Engineer: The target is a zinc finger CGNR domain-containing protein from Actinomycetes.

Target sequence: MVDPLALRLANTLRATSSGLTDSFATRESTRDWLRDNVPQLSTHMNVEDYLPSEADRIALVDLRQNVRAVFAEYVSPQPPSSADAAVLPPFPEALAGINAATAPTQRLLGWGKSGPRTVERLLTADELDTVMAGLADSAIEFFTGPVAAQIRTCPAPRCVRYFLKAHPRQEWCSVACGNRARAARHYAQHRDD

Starting minibinder: MTPALRASIVVEFRRDGEVRVIEFVFIAANPDEVDANRRKFQRNYAGEDDLSITVETEPILVP

Predicted structure:
Amino acid sequence: MVDPLALRLANTLRATSSGLTDSFATRESTRDWLRDNVPQLSTHMNVEDYLPSEADRIALVDLRQNVRAVFAEYVSPQPPSSADAAVLPPFPEALAGINAATAPTQRLLGWGKSGPRTVERLLTADELDTVMAGLADSAIEFFTGPVAAQIRTCPAPRCVRYFLKAHPRQEWCSVACGNRARAARHYAQHRDD
Amino acid sequence: MTPALRASIVVEFRRDGEVRVIEFVFIAANPDEVDANRRKFQRNYAGEDDLSITVETEPILVP
């Protein structure tokens, strides 16, 4: 089962034993993530020829943080992870940033030989603009769709992930986070002994 | 007023059993800019099935 693109984007930031790691930490890791994930976008050109600049990487990080801030608002009053809370942008700015990222594209009704079809009109040939528009569109589709109601913040210590609660008994984003949470609970119960 | 070209590049291909259509409309100073954009789309979509790229231009005057 493959997570929605908006969720995969939000989860490019991950907790490890040594702190947070980021799929967007370098230009190269950013390219690798885009190669693995962006070919699924209807608006996107083939990203194998796209290598983000450092400025491009930073813009993608900013979009990711905007999307994470919308996740945090959507799951309210469940609090964001304490590891994440201080670095999220304010929700109104995050919403504006996501919407602004869509501006370089338009969806049109076209009429081909076999009848009606969707035409995606690009107002730019810039790769960053088209990638960010596609990611923003995917986030809008996700948050306005039926699956978004399943989103939860993972409550494991120091975890920053959001996950789809696939069934009522699922409490954690992964088995590893569940094990970590149970270990932390056990330690807290016995620390005074 | 300055001579220019209004250009349309239409990229059509098949992905996951569906026809996809991308349209880029822009103003170019000369035919070389139109060709540069056409080549960019050719590279970016080179791996897609049933790829078709159509280019149209129209002379215009801009401020």

Analyst: All structures and changes in binding here are predictions, with nothing measured.

Engineer: Could Glu12Ala with Glu23Tyr cost the binder some of its grip?

Analyst: Yes, the predicted grip loosens sharply. Binder Glu12, on the first strand, forms a salt bridge with target Arg117, and Glu23, on the second, forms one with target Arg121. Both charges disappear, plausibly explaining why the variant has no reliable bound position.

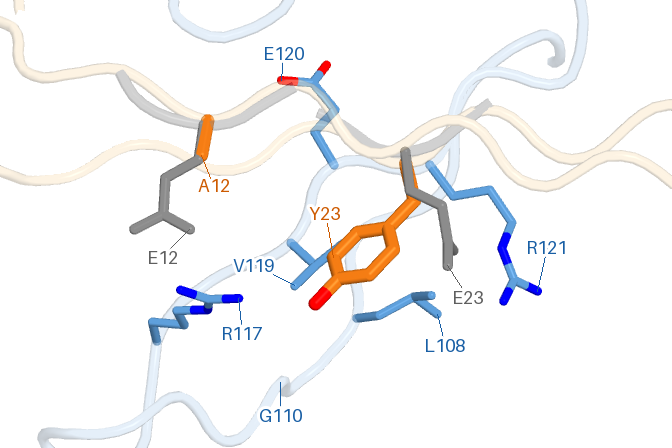
Glu12Ala and Glu23Tyr overlaid on the earlier pose near target Arg117 and Arg121, with old side chains gray, new ones orange and target residues blue. Only one of the repeated predictions is pictured each time, with dashes for its possible hydrogen bonds; a bond that most other predictions lack is treated as absent in the text.

Engineer: Briefly, what do Ile22Leu and Lys40Glu do to binding?

Analyst: They impair it greatly in the prediction. On the binder's second strand, Ile22 rests against target Leu122, while Lys40, on its helix, pairs with target Glu127 and hydrogen-bonds to the Ala125 backbone. A glutamate might repel Glu127, but the variant's placement is too uncertain to tell.

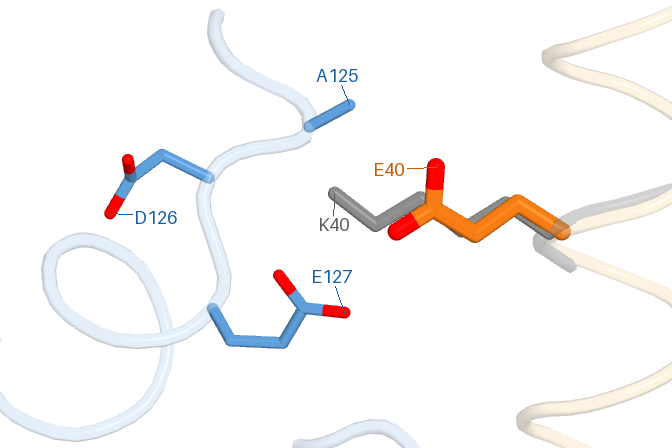
Lys40Glu overlaid on the earlier pose near target Ala125, Asp126 and Glu127.

Engineer: True or false: with Glu23Trp and Lys40Val, the binder no longer binds as well.

Analyst: True, it is predicted to bind far less well. Hydrophobic side chains replace the charged partners of target Arg121 and Glu127, and no dependable complex emerges. Either loss could be responsible. The starting sequence remains the working design.

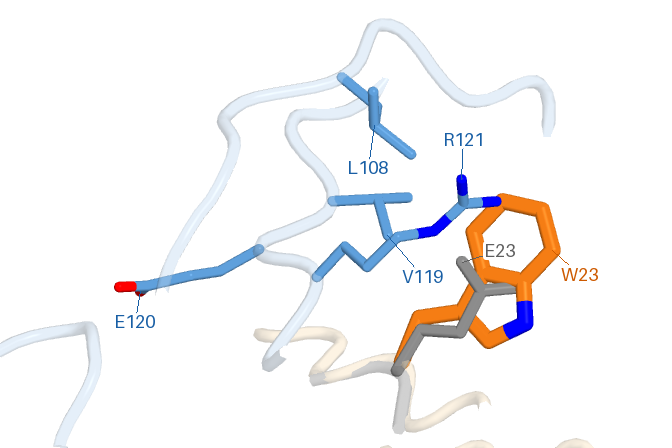
Glu23Trp overlaid on the earlier pose near target Glu120 and Arg121.

Engineer: Assuming a design with Phe24Tyr and Asn37Lys were built, would it beat the working design?

Analyst: Most likely, yes, by a wide predicted margin, and both substitutions carry forward. Binder Phe24 lies along target Leu122 to Ala125, whereas tyrosine keeps only Leu122. In the binder helix, Lys37 settles against target Ala125, which asparagine only grazes.

Binder Val25 gains a backbone hydrogen bond to target Leu122 and packs against Arg121 and Leu123. That longer strand pairing may outweigh what is lost: binder Ile22 and Phe41 leave target Leu122, and binder Lys40 releases the target's Ala125 backbone.

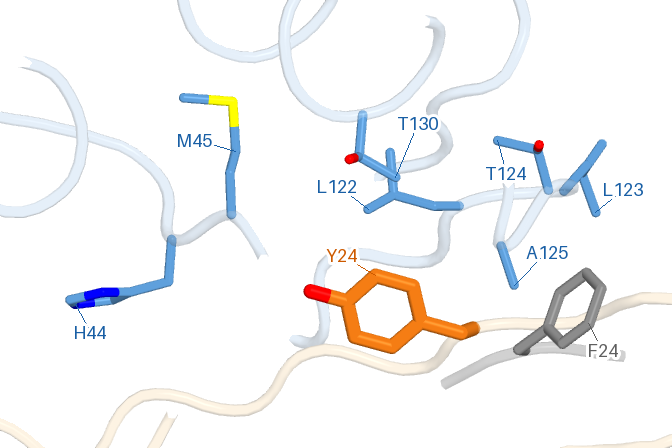
Phe24Tyr with target Met45 and Leu122 to Ala125.

Engineer: For Tyr24Met with Phe26His, which way does binding move?

Analyst: Downward, with a large predicted deterioration. The binder's Tyr24 and Phe26 rings cover target Leu122 and Ala125, respectively. Flexible methionine and more polar histidine may suit these nonpolar spots poorly, though the variant yields no trustworthy arrangement to inspect.

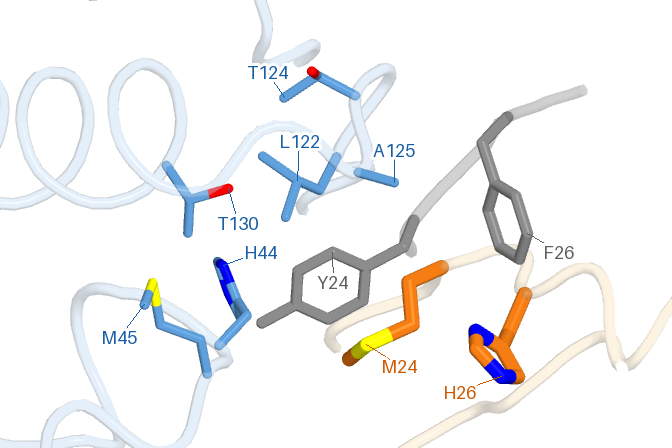
Tyr24Met and Phe26His near target Leu122, Thr124 and Ala125.

Engineer: Could Lys40Ala with Asn44His weaken the binder's hold?

Analyst: Yes, the modelled hold loosens. Alanine gives up lysine's contacts with target Asn46 and Glu127. Binder His44, a helical turn away, keeps target Asn46 and trades Glu48 for Met45, bonding to its backbone. New salt bridges, binder Arg20 to target Glu120 and binder Lys37 to target Glu127, apparently fail to compensate.

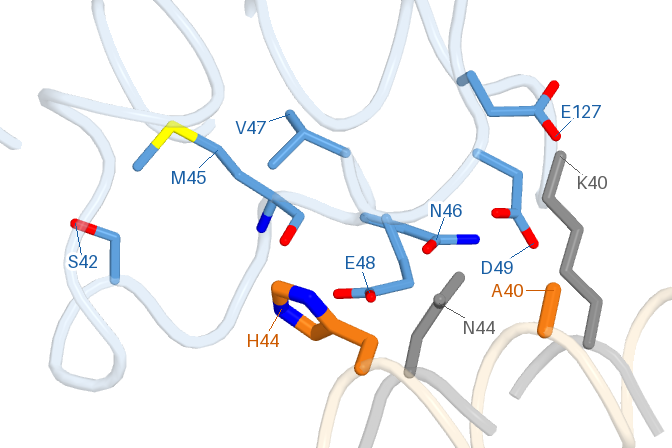
Lys40Ala and Asn44His with target Met45, Asn46, Glu48 and Glu127.

Engineer: In short, how do Val21Ile and Glu48Arg affect binding?

Analyst: They are predicted to impair it severely. Binder Ile21 keeps valine's packing against target Arg117 and Val119 and its backbone bond to Glu120. In a binder loop, Glu48 has no lasting partner, and arginine merely brushes target Leu41. These contacts don't explain the drop.

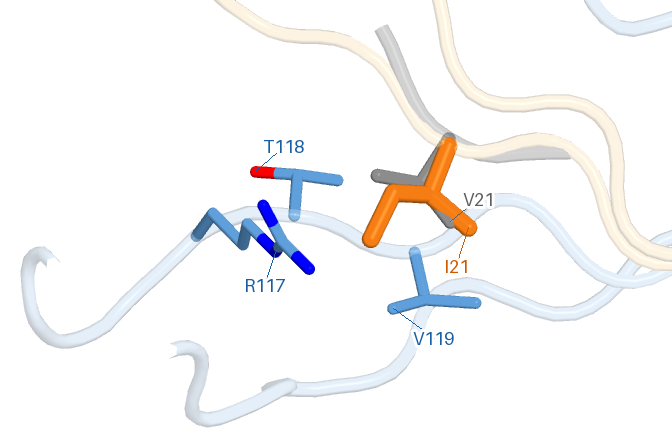
Val21Ile with target Arg117, Thr118 and Val119.

Engineer: True or false: Val21Met with Glu23Pro binds less well than the working design.

Analyst: True, far less well by prediction, with no convincing docked position. Binder Val21 and Glu23 pair through their backbones with the target strand at Glu120 and Leu122. Proline lacks the amide hydrogen such pairing uses and cannot bridge to target Arg121, making it the likelier culprit, though methionine may contribute.

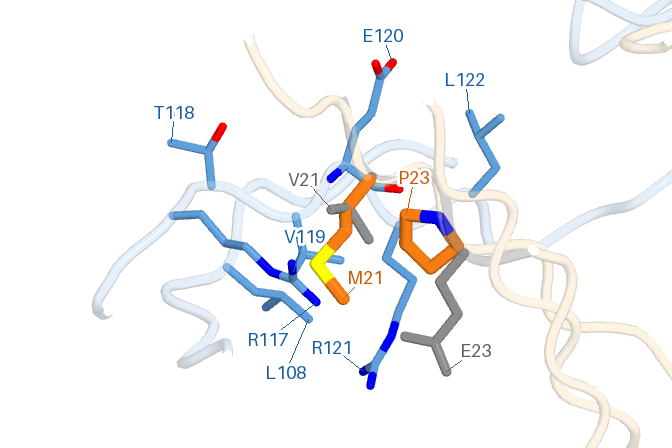
Val21Met and Glu23Pro overlaid on the earlier pose along target Arg117 to Leu122.

Engineer: If built, would Phe13Tyr with Ile22Leu outdo the working design?

Analyst: Probably not; it is expected to fall far short. Binder Phe13, on the first strand, has no consistent target contact, and Ile22 only skims target Glu120 and Leu122. Such sparse contacts don't explain why the variant cannot be placed reliably. Leucine favors strands less than isoleucine, which might matter.

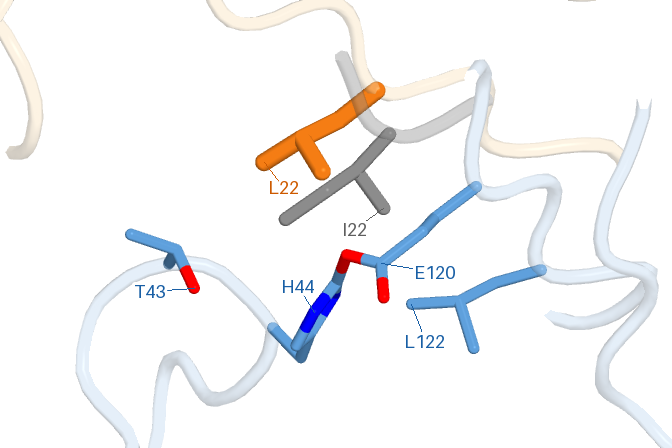
Ile22Leu near target Thr43, His44, Glu120 and Leu122.

Engineer: What direction does binding take with Phe41Leu and Asn44Tyr?

Analyst: Downward: predicted binding deteriorates. In the binder helix, Leu41 touches target Asn46 as phenylalanine does. Binder Tyr44 also keeps that partner, while exchanging target Glu48 for Pro39 and Met45. The contacts offer no clear cause, although both designs with a ring at binder position 44 fall behind.

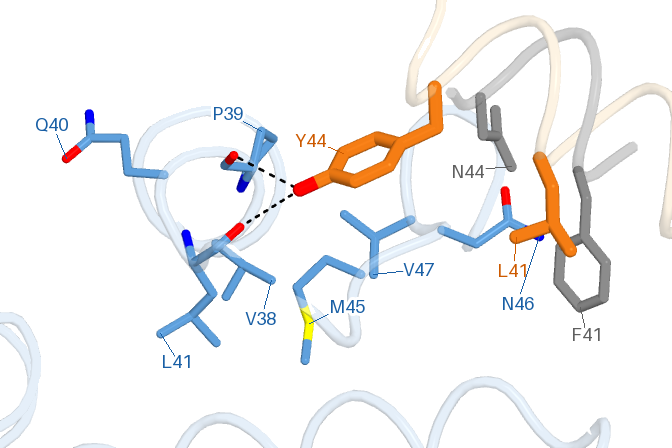
Phe41Leu and Asn44Tyr with target Pro39, Met45 and Asn46.

Engineer: Could Tyr24Phe with Arg43Ala cost the binder some grip?

Analyst: Yes, the computed grip slackens. Binder Phe24 still meets target Leu122, but the helix loses Arg43's faint contact with target Asp49. Binder Lys40 also leaves target Asn46, and binder Arg6 approaches the like-charged target Arg121. Tyrosine's hydroxyl may help, but this pair doesn't isolate it.

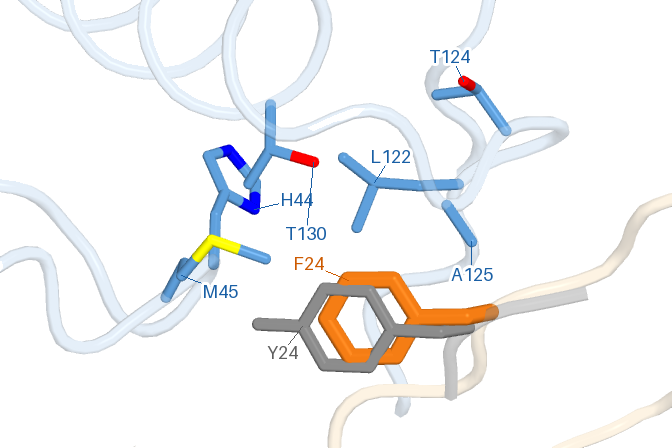
Tyr24Phe with target His44, Met45 and Leu122.

Engineer: Briefly, what about Lys40Arg with Tyr45Ala?

Analyst: They improve predicted binding, and both join the working design. Binder Lys40 touches target Asn46 and bridges to Glu127. Arginine's broader charged group bridges to both Asp49 and Glu127 and hydrogen-bonds to Asn46's side chain and backbone.

Binder position 45, also helical, hardly reaches target His44 and Met45 with either residue. However, binder Val11, Tyr24 and Phe41 now gather around target Met45, perhaps using room the tyrosine vacates. Either substitution could drive the gain.

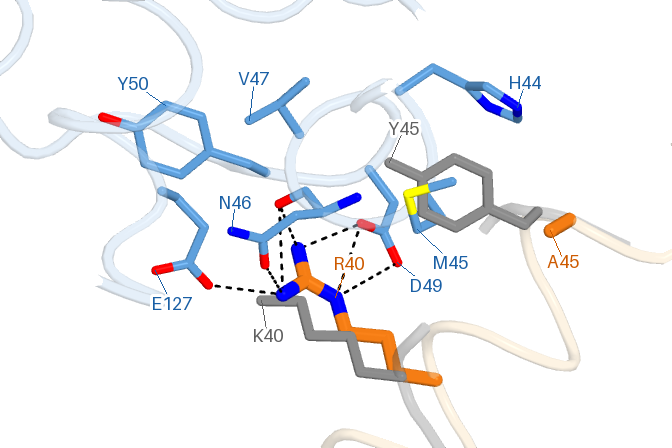
Lys40Arg and Tyr45Ala with target Met45, Asn46, Asp49 and Glu127.

Engineer: True or false: Ile22Leu with Arg40Tyr leaves the binder binding less well.

Analyst: True, and the predicted loss is large. Binder Tyr40 keeps the bond to target Asn46's backbone and lies against Asp49 and Glu127, but forms no salt bridges. Binder residue 22 shifts from target Ser42 and Thr43 to Glu120. The binder's Val11, Phe13 and Arg15 also lose target Met45, Ser42 and Pro39, respectively, so the lost charge may be only part of the cause.

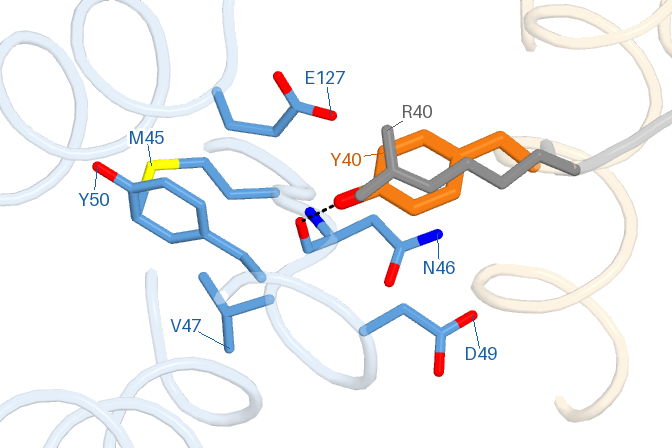
Arg40Tyr with target Asn46, Asp49 and Glu127.

Engineer: Assuming Phe26Tyr with Pro31Ala were built, would it beat the working design?

Analyst: Probably not; they are predicted to be about even, so neither substitution is kept. Either ring at binder position 26 lies against target Thr124 and Ala125, and position 31, in the helix, makes no persistent contact. Binder Val25 loses target Leu123 and binder Lys37 stops packing against target Ala125, at little apparent cost.

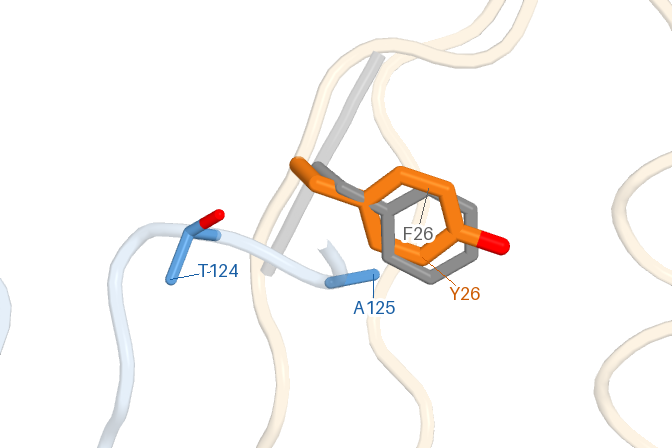
Phe26Tyr with target Thr124 and Ala125.

Engineer: For Glu23Gln with Tyr24Gln, which way does binding go?

Analyst: Steeply downward, in the prediction. Binder Gln23 preserves the strand pairing, but its salt bridge to target Arg121 becomes a neutral hydrogen bond. Binder Gln24 keeps target Asn46 and bonds to the Thr124 backbone, yet loses tyrosine's packing against Met45 and Leu122 and its bond to the Thr43 backbone. Binder Val11, Phe13 and Arg15 shed contacts again. Charge and aromatic packing probably both matter.

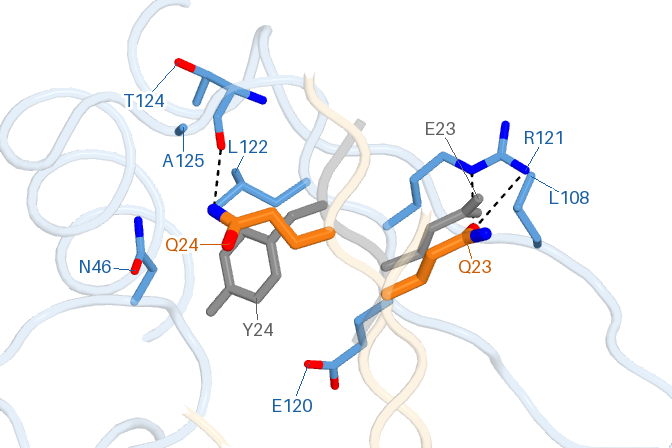
Glu23Gln and Tyr24Gln with target Asn46, Arg121, Leu122 and Thr124.

Engineer: Which design is best overall?

Analyst: The one carrying Phe24Tyr, Asn37Lys, Lys40Arg and Tyr45Ala, predicted to bind far better than the start, with a confidently modelled interface.

Final sequence: MTPALRASIVVEFRRDGEVRVIEYVFIAANPDEVDAKRRRFQRNAAGEDDLSITVETEPILVP

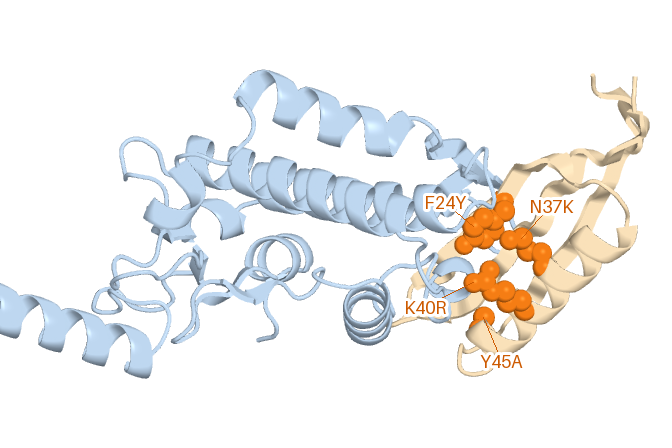
The whole final complex, with the target pale blue, the binder pale orange and side chains that differ from the start as orange spheres.

Engineer: What does this target want from a binder?

Analyst: The predictions favor a strand whose Val21, Glu23 and Val25 pair backbones with target Glu120, Leu122 and Thr124. They favor acids at binder positions 12 and 23, facing target Arg117 and Arg121, and a positive side chain at 40, with arginine reaching both target Asp49 and Glu127.

Around target Met45 they favor binder Val11, Phe13, Tyr24 and Phe41, with a small residue at 45. Near target Ala125 they favor binder Lys37 and phenylalanine or tyrosine at 26.

They disfavor removing those charges, proline in the pairing strand, nonaromatic residues at binder position 24, rings at 44 and leucine at 22. Because every substitution comes with a partner, each single-position preference remains an inference.